Editing a minibinder against a Bacillaceae group-specific protein

The starting design was a helical minibinder of 71 residues, set against a mostly helical surface of its target, a group-specific protein from Bacillaceae. All structures and outcomes here were computed from models of the complex, and none was measured.

Target sequence, possibly a single domain of the protein: MKYETEQALRVKSLAMDVIEELMKDEPCYEARDLKQVSELFARCICDLVNVYTNISEDHQTTLSGTVIKARIGYNTLLKNTSINVRNNKHIEKRD

Starting binder sequence: SSEEKRPEALEEYFVKNPDIFLSVLKKIDKNVSSEEESKEIINALAEAAEKNPNMSKEEVMKIVEEVIKSQ

Folding the sequences together gives this model.
Amino acid sequence: MKYETEQALRVKSLAMDVIEELMKDEPCYEARDLKQVSELFARCICDLVNVYTNISEDHQTTLSGTVIKARIGYNTLLKNTSINVRNNKHIEKRD
Amino acid sequence: SSEEKRPEALEEYFVKNPDIFLSVLKKIDKNVSSEEESKEIINALAEAAEKNPNMSKEEVMKIVEEVIKSQ
Repeated sequence: MKYETEQALRVKSLAMDVIEELMKDEPCYEARDLKQVSELFARCICDLVNVYTNISEDHQTTLSGTVIKARIGYNTLLKNTSINVRNNKHIEKRD
Repeated sequence: SSEEKRPEALEEYFVKNPDIFLSVLKKIDKNVSSEEESKEIINALAEAAEKNPNMSKEEVMKIVEEVIKSQ
């Protein structure tokens, strides 16, 4: 499989992981974290469009950066999961 | 060496410090128009992260500014 295709599919897999995480009923996310995730994935879209249109000349370097952005976005959602669970005694009331 | 060094230290640094990562990206957006200069900035940061994986935001942004100025 072509390296560019592998990296693009890795970005898709990470985006699907984010969708799956956001569809869960249990986790509560801080607005700051959602804002960071939103910016990172908007930047991923810009990268992919630049690759598709050939505005980006070095597709491999661009897609590697796209994977990193997607990884950071997904990790941003996950980093607070155990902290949110420990603090959930107040959150379970769902103000 | 027998194994290529990747910028894994920098990648892990940015995973732990997403706010700093976004600040770097915004600085590049505003000041850098070439892919080669962007790569130069990332390479300088990767080298610094190998030496100090606990860099402050100020240290990171100073490196970025120095590369931008050096042209």

Three binder helices met the target. On helix 1, Glu11 and Glu12 formed salt bridges with target Arg71. On helix 2, Phe21 lay against target Leu40, Lys69 and Ile72, while Lys26 and Asp29 paired with target Glu39 and Arg43, respectively. Helix 3 reached a target loop, where binder Glu35 hydrogen-bonded to Ser56 and binder Lys39 paired with Asp58.

Step 1. D29W was predicted to be damaging. Binder Asp29 had formed a salt bridge from helix 2 to target Arg43, and with tryptophan there the binder could not be placed reliably. Losing the charge or adding a bulky ring may have been responsible. The starting design was retained.

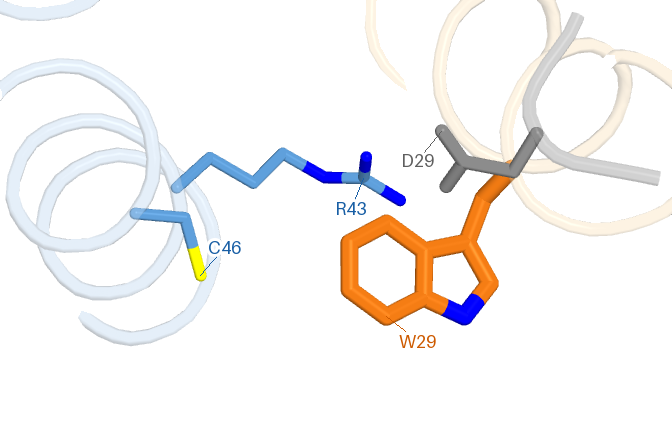
D29W near target Arg43 and Cys46, with the old side chain in gray, the new one in orange and target residues in blue. Here and below, any dashes link polar atoms that lie close in one sampled model; the text counts only contacts that most of the models share.

Step 2. With F21D, predicted affinity fell sharply, and the edit was dropped. The binder's Phe21 ring had rested on target Leu40, Lys69 and Ile72. The variant had no dependable pose, but a short, charged aspartate would plausibly cover this largely nonpolar patch poorly and be costly to bury.

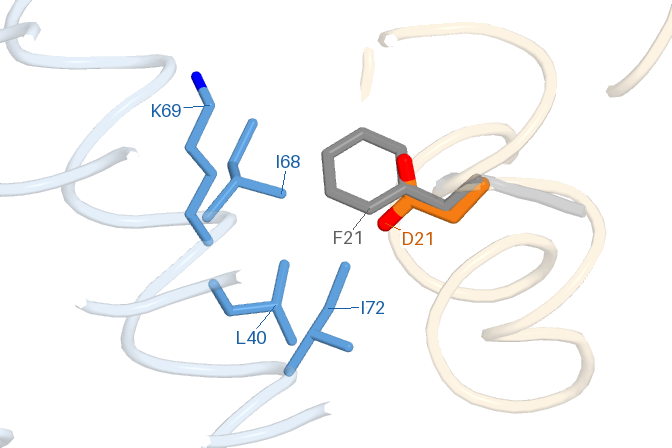
F21D overlaid on the earlier pose, with target Leu40, Ile68, Lys69 and Ile72.

Step 3. E12L was predicted to be tolerated, leaving the starting design as the best design so far. Binder Glu12 on helix 1 had paired with target Arg71, whereas leucine made no lasting contact. That salt bridge appeared dispensable, perhaps because binder Glu11 could engage the same arginine.

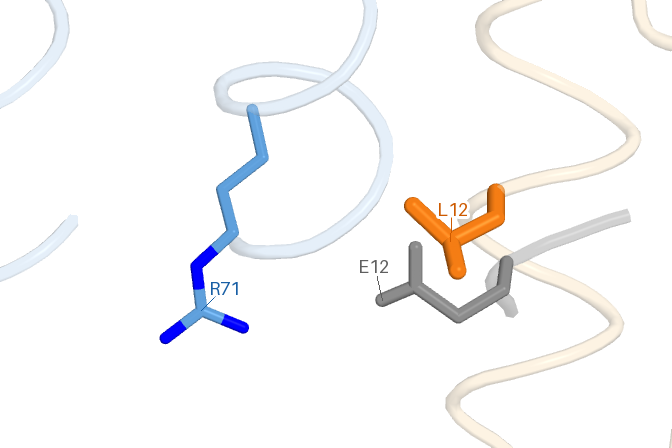
E12L beside target Arg71.

Step 4. E11L and F21D together were predicted to diminish binding greatly and were discarded. Binder Glu11 had touched target Ile68 and paired with Arg71, but the variant's placement was too uncertain to reveal new contacts. F21D alone had already caused a large predicted loss, so little could be learned about Leu11.

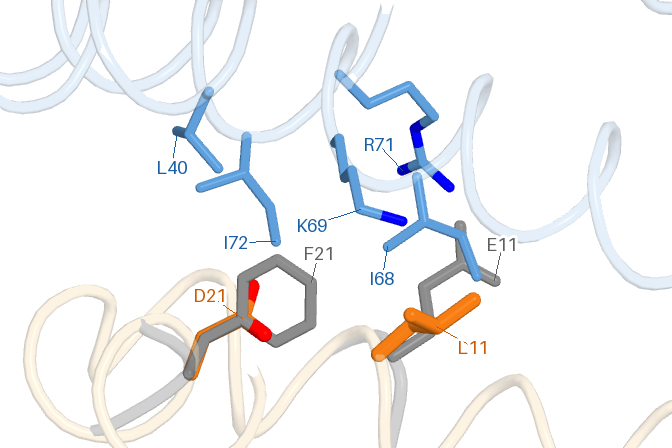
F21D and E11L overlaid on the earlier pose, with target Leu40, Ile68, Lys69, Arg71 and Ile72.

Step 5. D19L with E35Q was predicted to be advantageous, and both edits entered the best design so far. On helix 2, Asp19 had only grazed target Gln36, and Leu19 found no steady partner. On helix 3, Glu35 had hydrogen-bonded to target Ser56 and the backbone of Glu57 and Asp58, close to the negative charge of Glu57. Neutral Gln35 kept only the Glu57 backbone bond.

The binder also shifted. Its Glu11 gained a salt bridge to target Arg10, its Phe14 met Ile68, and its Val15 moved from Asn75 to Arg71, while helix 2 lost packing against target Leu40 and Glu39. Relief of charge repulsion may have helped in this particular pose, but the effects of the two edits could not be separated.

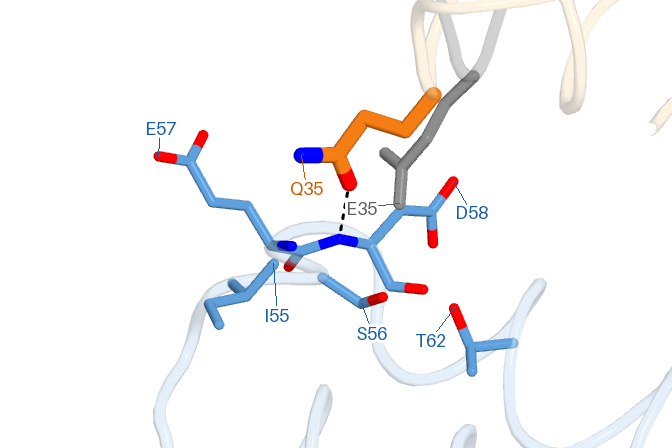
E35Q with target Ser56, Glu57, Asp58 and Thr62.

Step 6. Combining V15K with D29A made predicted affinity fall steeply, so neither was kept. Binder Val15 had leaned on target Arg71, and binder Asp29 had paired with Arg43. No trustworthy pose emerged. A lysine beside a positive arginine and the removal of a salt bridge were both plausible causes.

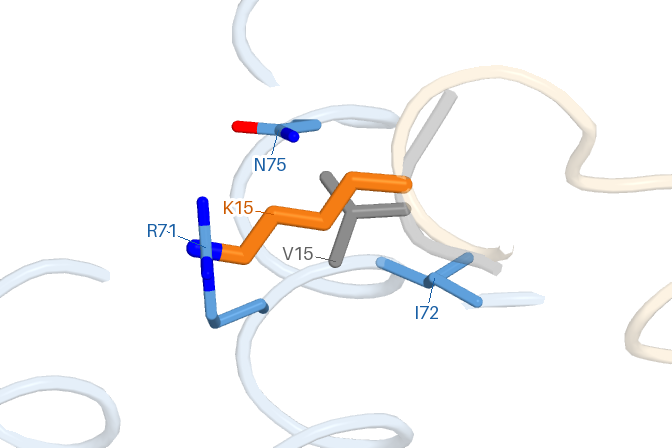
V15K overlaid on the earlier pose, with target Arg71, Ile72 and Asn75.

Step 7. E12Y plus D29W was predicted to be severely damaging and was set aside. The edits removed the binder's salt bridges from these positions to target Arg71 and Arg43, and left its placement uncertain. Steps 1 and 3 cast more suspicion on D29W, although tyrosine at position 12 was never tested alone.

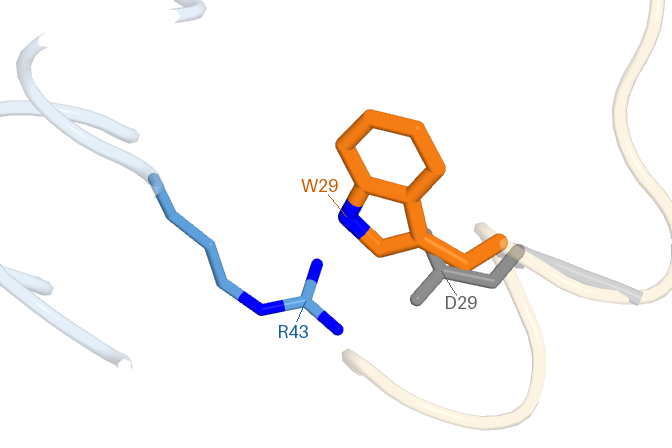
D29W overlaid on the earlier pose, beside target Arg43.

Step 8. For D29N with K39Y, predicted affinity fell far below that of the best design so far, which stayed unchanged. Binder Asp29 and Lys39 had paired with target Arg43 and Asp58, respectively. Neither replacement carried a charge, and the complex could not be modelled with confidence. Every variant lacking Asp29 had now fared worse, suggesting that its charge mattered, though only D29W was tested by itself.

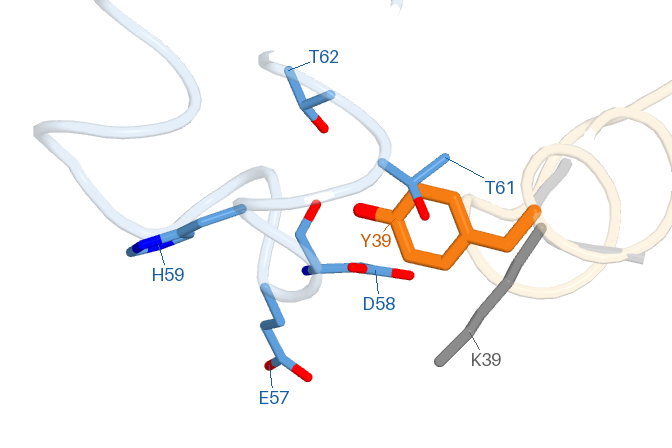
K39Y overlaid on the earlier pose, with target Glu57, Asp58, Thr61 and Thr62.

Step 9. K39N was predicted to boost binding greatly and was carried forward. Binder Lys39 had formed a salt bridge with target Asp58, whereas Asn39 sat against Thr61 and hydrogen-bonded to Thr62. The pose shifted: binder Gln35 exchanged its bond to the target's Glu57 backbone for bonds to Asn50 and Thr62, and binder Asn43 gained one to Thr61. Binder Leu25 lost touch with target Lys69. The short amide probably let helix 3 settle into a better-matched polar network around the threonines.

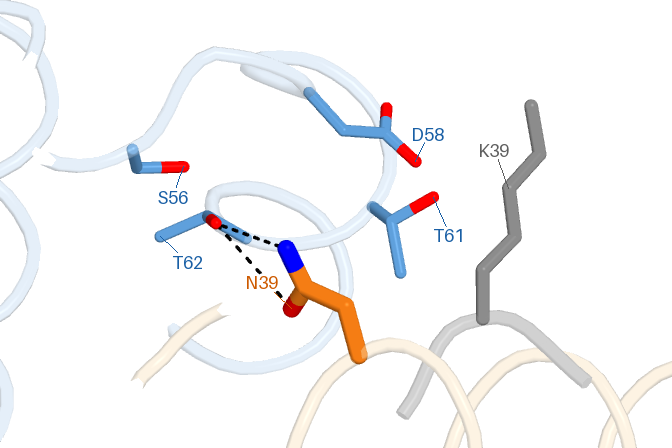
K39N with target Ser56, Asp58, Thr61 and Thr62.

Step 10. N39V was predicted to be strongly damaging, so Asn39 stayed. Valine touched target Asp58 and Thr61, but its side chain could not hydrogen-bond to Thr62. Binder Gln35 also lost its bond to target Asn50, and binder Asn43 lost its hold on Thr61. Since valine is similar in size to asparagine, compactness alone seemed insufficient without the polar group.

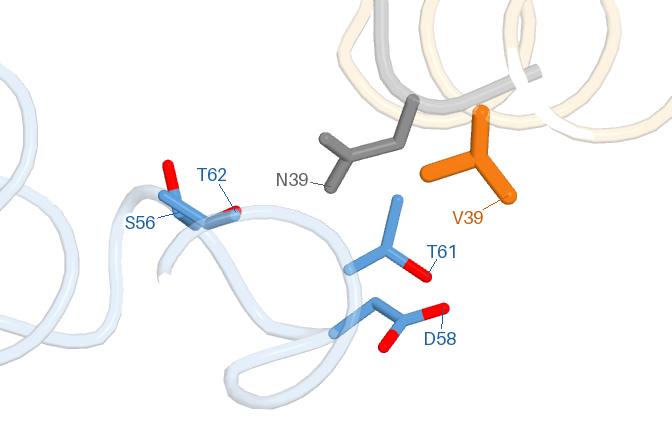
N39V with target Ser56, Asp58, Thr61 and Thr62.

Step 11. With P7L, predicted affinity rose, giving a new best design so far. Binder Pro7 on helix 1 had made no persistent contact, while leucine packed against target Gln60 and Ser64. Binder Glu3 gained a hydrogen bond to target Thr61, though it also approached the like-charged Asp58. On helix 3, Gln35 lost its bond to target Thr62, and Asn43 lost its packing on Thr61. Leucine's added contact surface probably outweighed these costs, and replacing proline may also have steadied the helix.

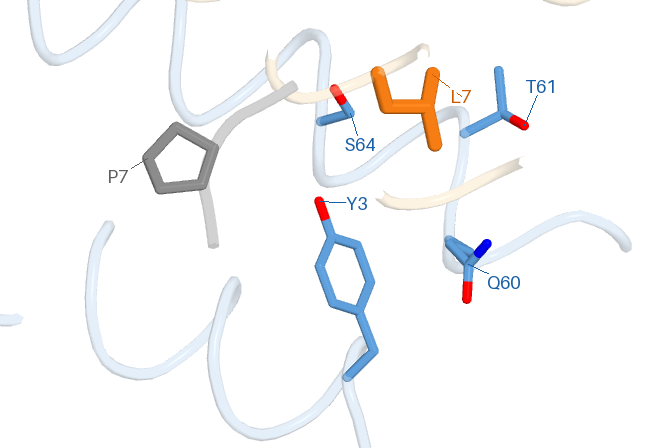
P7L with the old binder overlaid on the new pose, near target Tyr3, Gln60, Thr61 and Ser64.

Step 12. N43M left predicted affinity essentially unchanged and was not adopted. On helix 3, methionine replaced the hydrogen bond from Asn43 to target Thr61 with a packing contact. Binder Glu3 lost both its bond to Thr61 and its unfavorable closeness to target Asp58. Position 43 seemed to accept either polar or nonpolar contact.

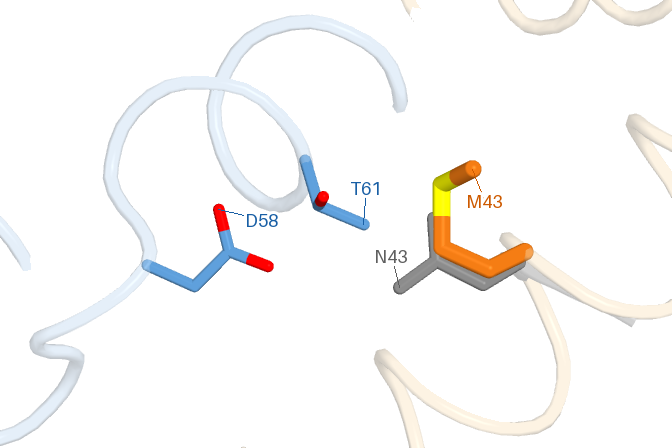
N43M beside target Asp58 and Thr61.

Step 13. E11Q with N43L was predicted to be tolerated, without displacing the best design so far. Binder Glu11 had formed salt bridges with target Arg10 and Arg71. Glutamine instead hydrogen-bonded to target Gln7, Arg10 and Ser64 and lay against Val67 and Ile68. Binder Leu43 packed against target Thr61 in place of a hydrogen bond. Elsewhere, binder Glu8 gained contacts with target Tyr3 and a salt bridge to Arg10, while binder Glu3 lost its Thr61 bond. The new contacts may have roughly repaid those lost.

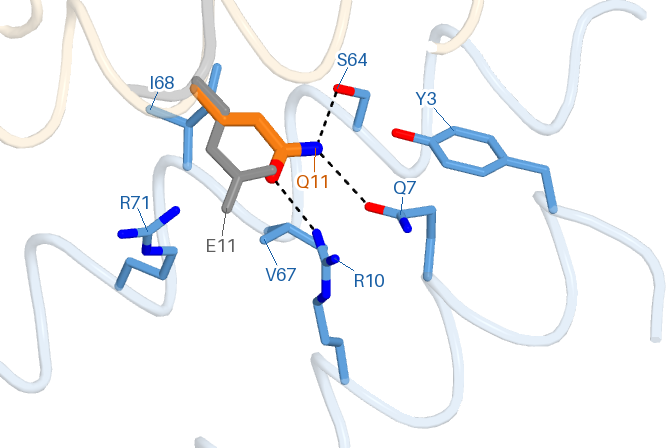
E11Q among target Gln7, Arg10, Ser64, Val67, Ile68 and Arg71.

Step 14. E11I and V15L were together predicted to diminish binding substantially, and both were dropped. Binder Ile11 touched target Ser64 and Ile68 but offered no polar partner to Arg10 or Arg71. Binder Leu15 rested on Arg71, as valine had. Binder Glu12 lost its salt bridge and Glu3 its Thr61 bond, though each loss had been tolerated before. A nonpolar residue at position 11 was a plausible cause, but the larger Leu15 could not be excluded.

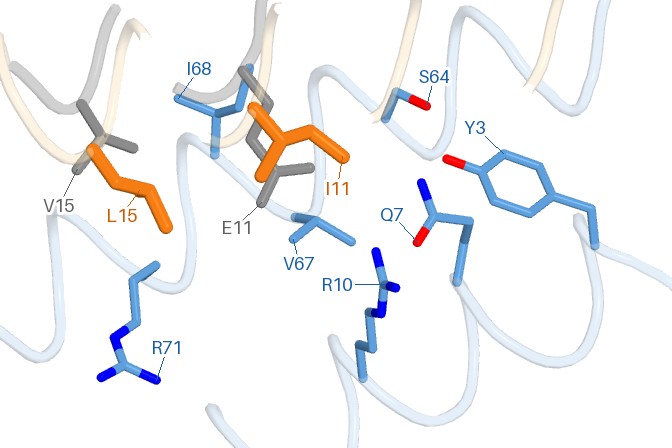
E11I and V15L with target Arg10, Ser64, Ile68 and Arg71.

Step 15. The reversion Q35E was predicted to be neutral, and Gln35 was retained. Like glutamine, binder Glu35 hydrogen-bonded to target Asn50 and touched Ser56, although it lost contact with Thr62 and sat near the negative Asp47. In this pose either side chain appeared to serve, so step 5 did not establish a general need for an uncharged residue here.

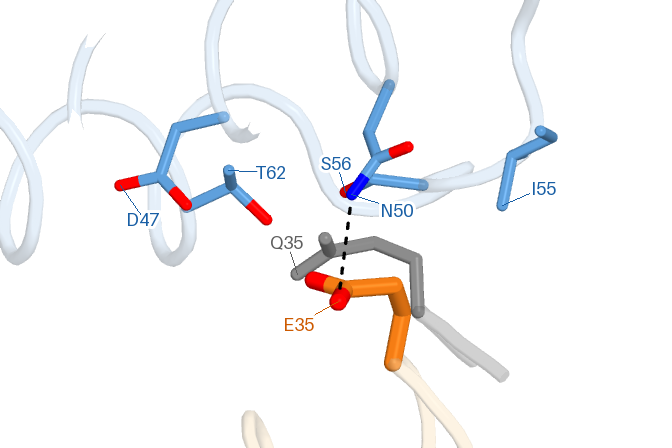
Q35E with target Asp47, Asn50, Ser56 and Thr62.

Step 16. When R6Q accompanied Q35E, predicted affinity fell sharply, and the pair was rejected. Neither arginine nor glutamine at binder position 6 held a steady target contact. Binder Glu35 now touched target Thr61 and bonded to Thr62 instead of Asn50, while binder Glu3 lost its Thr61 bond and its proximity to Asp58. Because Q35E alone was tolerated, the result implicated R6Q or the combination, but the contacts did not explain the role of Arg6.

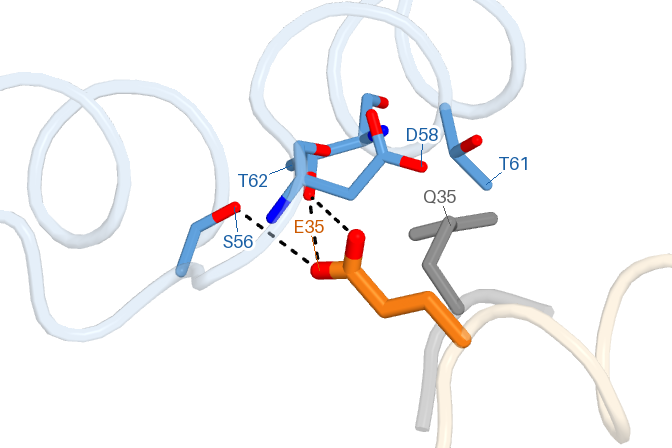
Q35E with the old binder overlaid on the new pose, near target Ser56, Asp58, Thr61 and Thr62.

The best design overall came from step 11 and carried P7L, D19L, E35Q and K39N. Its interface was modelled with confidence, and its predicted binding was far better than that of the start.

Final binder sequence: SSEEKRLEALEEYFVKNPLIFLSVLKKIDKNVSSQEESNEIINALAEAAEKNPNMSKEEVMKIVEEVIKSQ

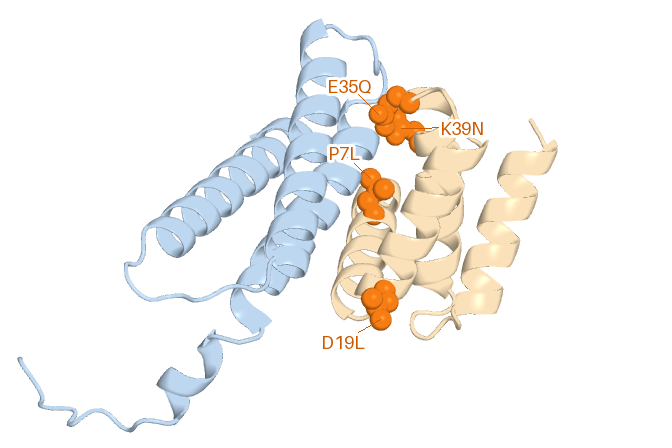
The final complex, with the target in pale blue, the binder in pale orange and side chains that differ from the start as orange spheres.

The predictions favored a binder with a nonpolar center flanked by polar contacts. At the center, binder Phe21 covered target Ile68, Lys69 and Ile72, supported by binder Phe14 and Pro18, while an acidic residue at position 29 faced target Arg43. On helix 3, they favored a short amide at position 39 against target Thr61 and Thr62, with glutamine or glutamate at position 35 bonding to target Asn50. On helix 1, they favored leucine at position 7 against target Gln60 and Ser64 and, less certainly, a polar residue at position 11 near target Arg10 and Arg71. Binder positions 12 and 43 were more permissive. The predictions argued against aspartate at position 21, valine at position 39 and replacing Asp29. V15K, K39Y, R6Q and the E11I and V15L pair also warranted caution, although their predicted losses were seen only in combined edits.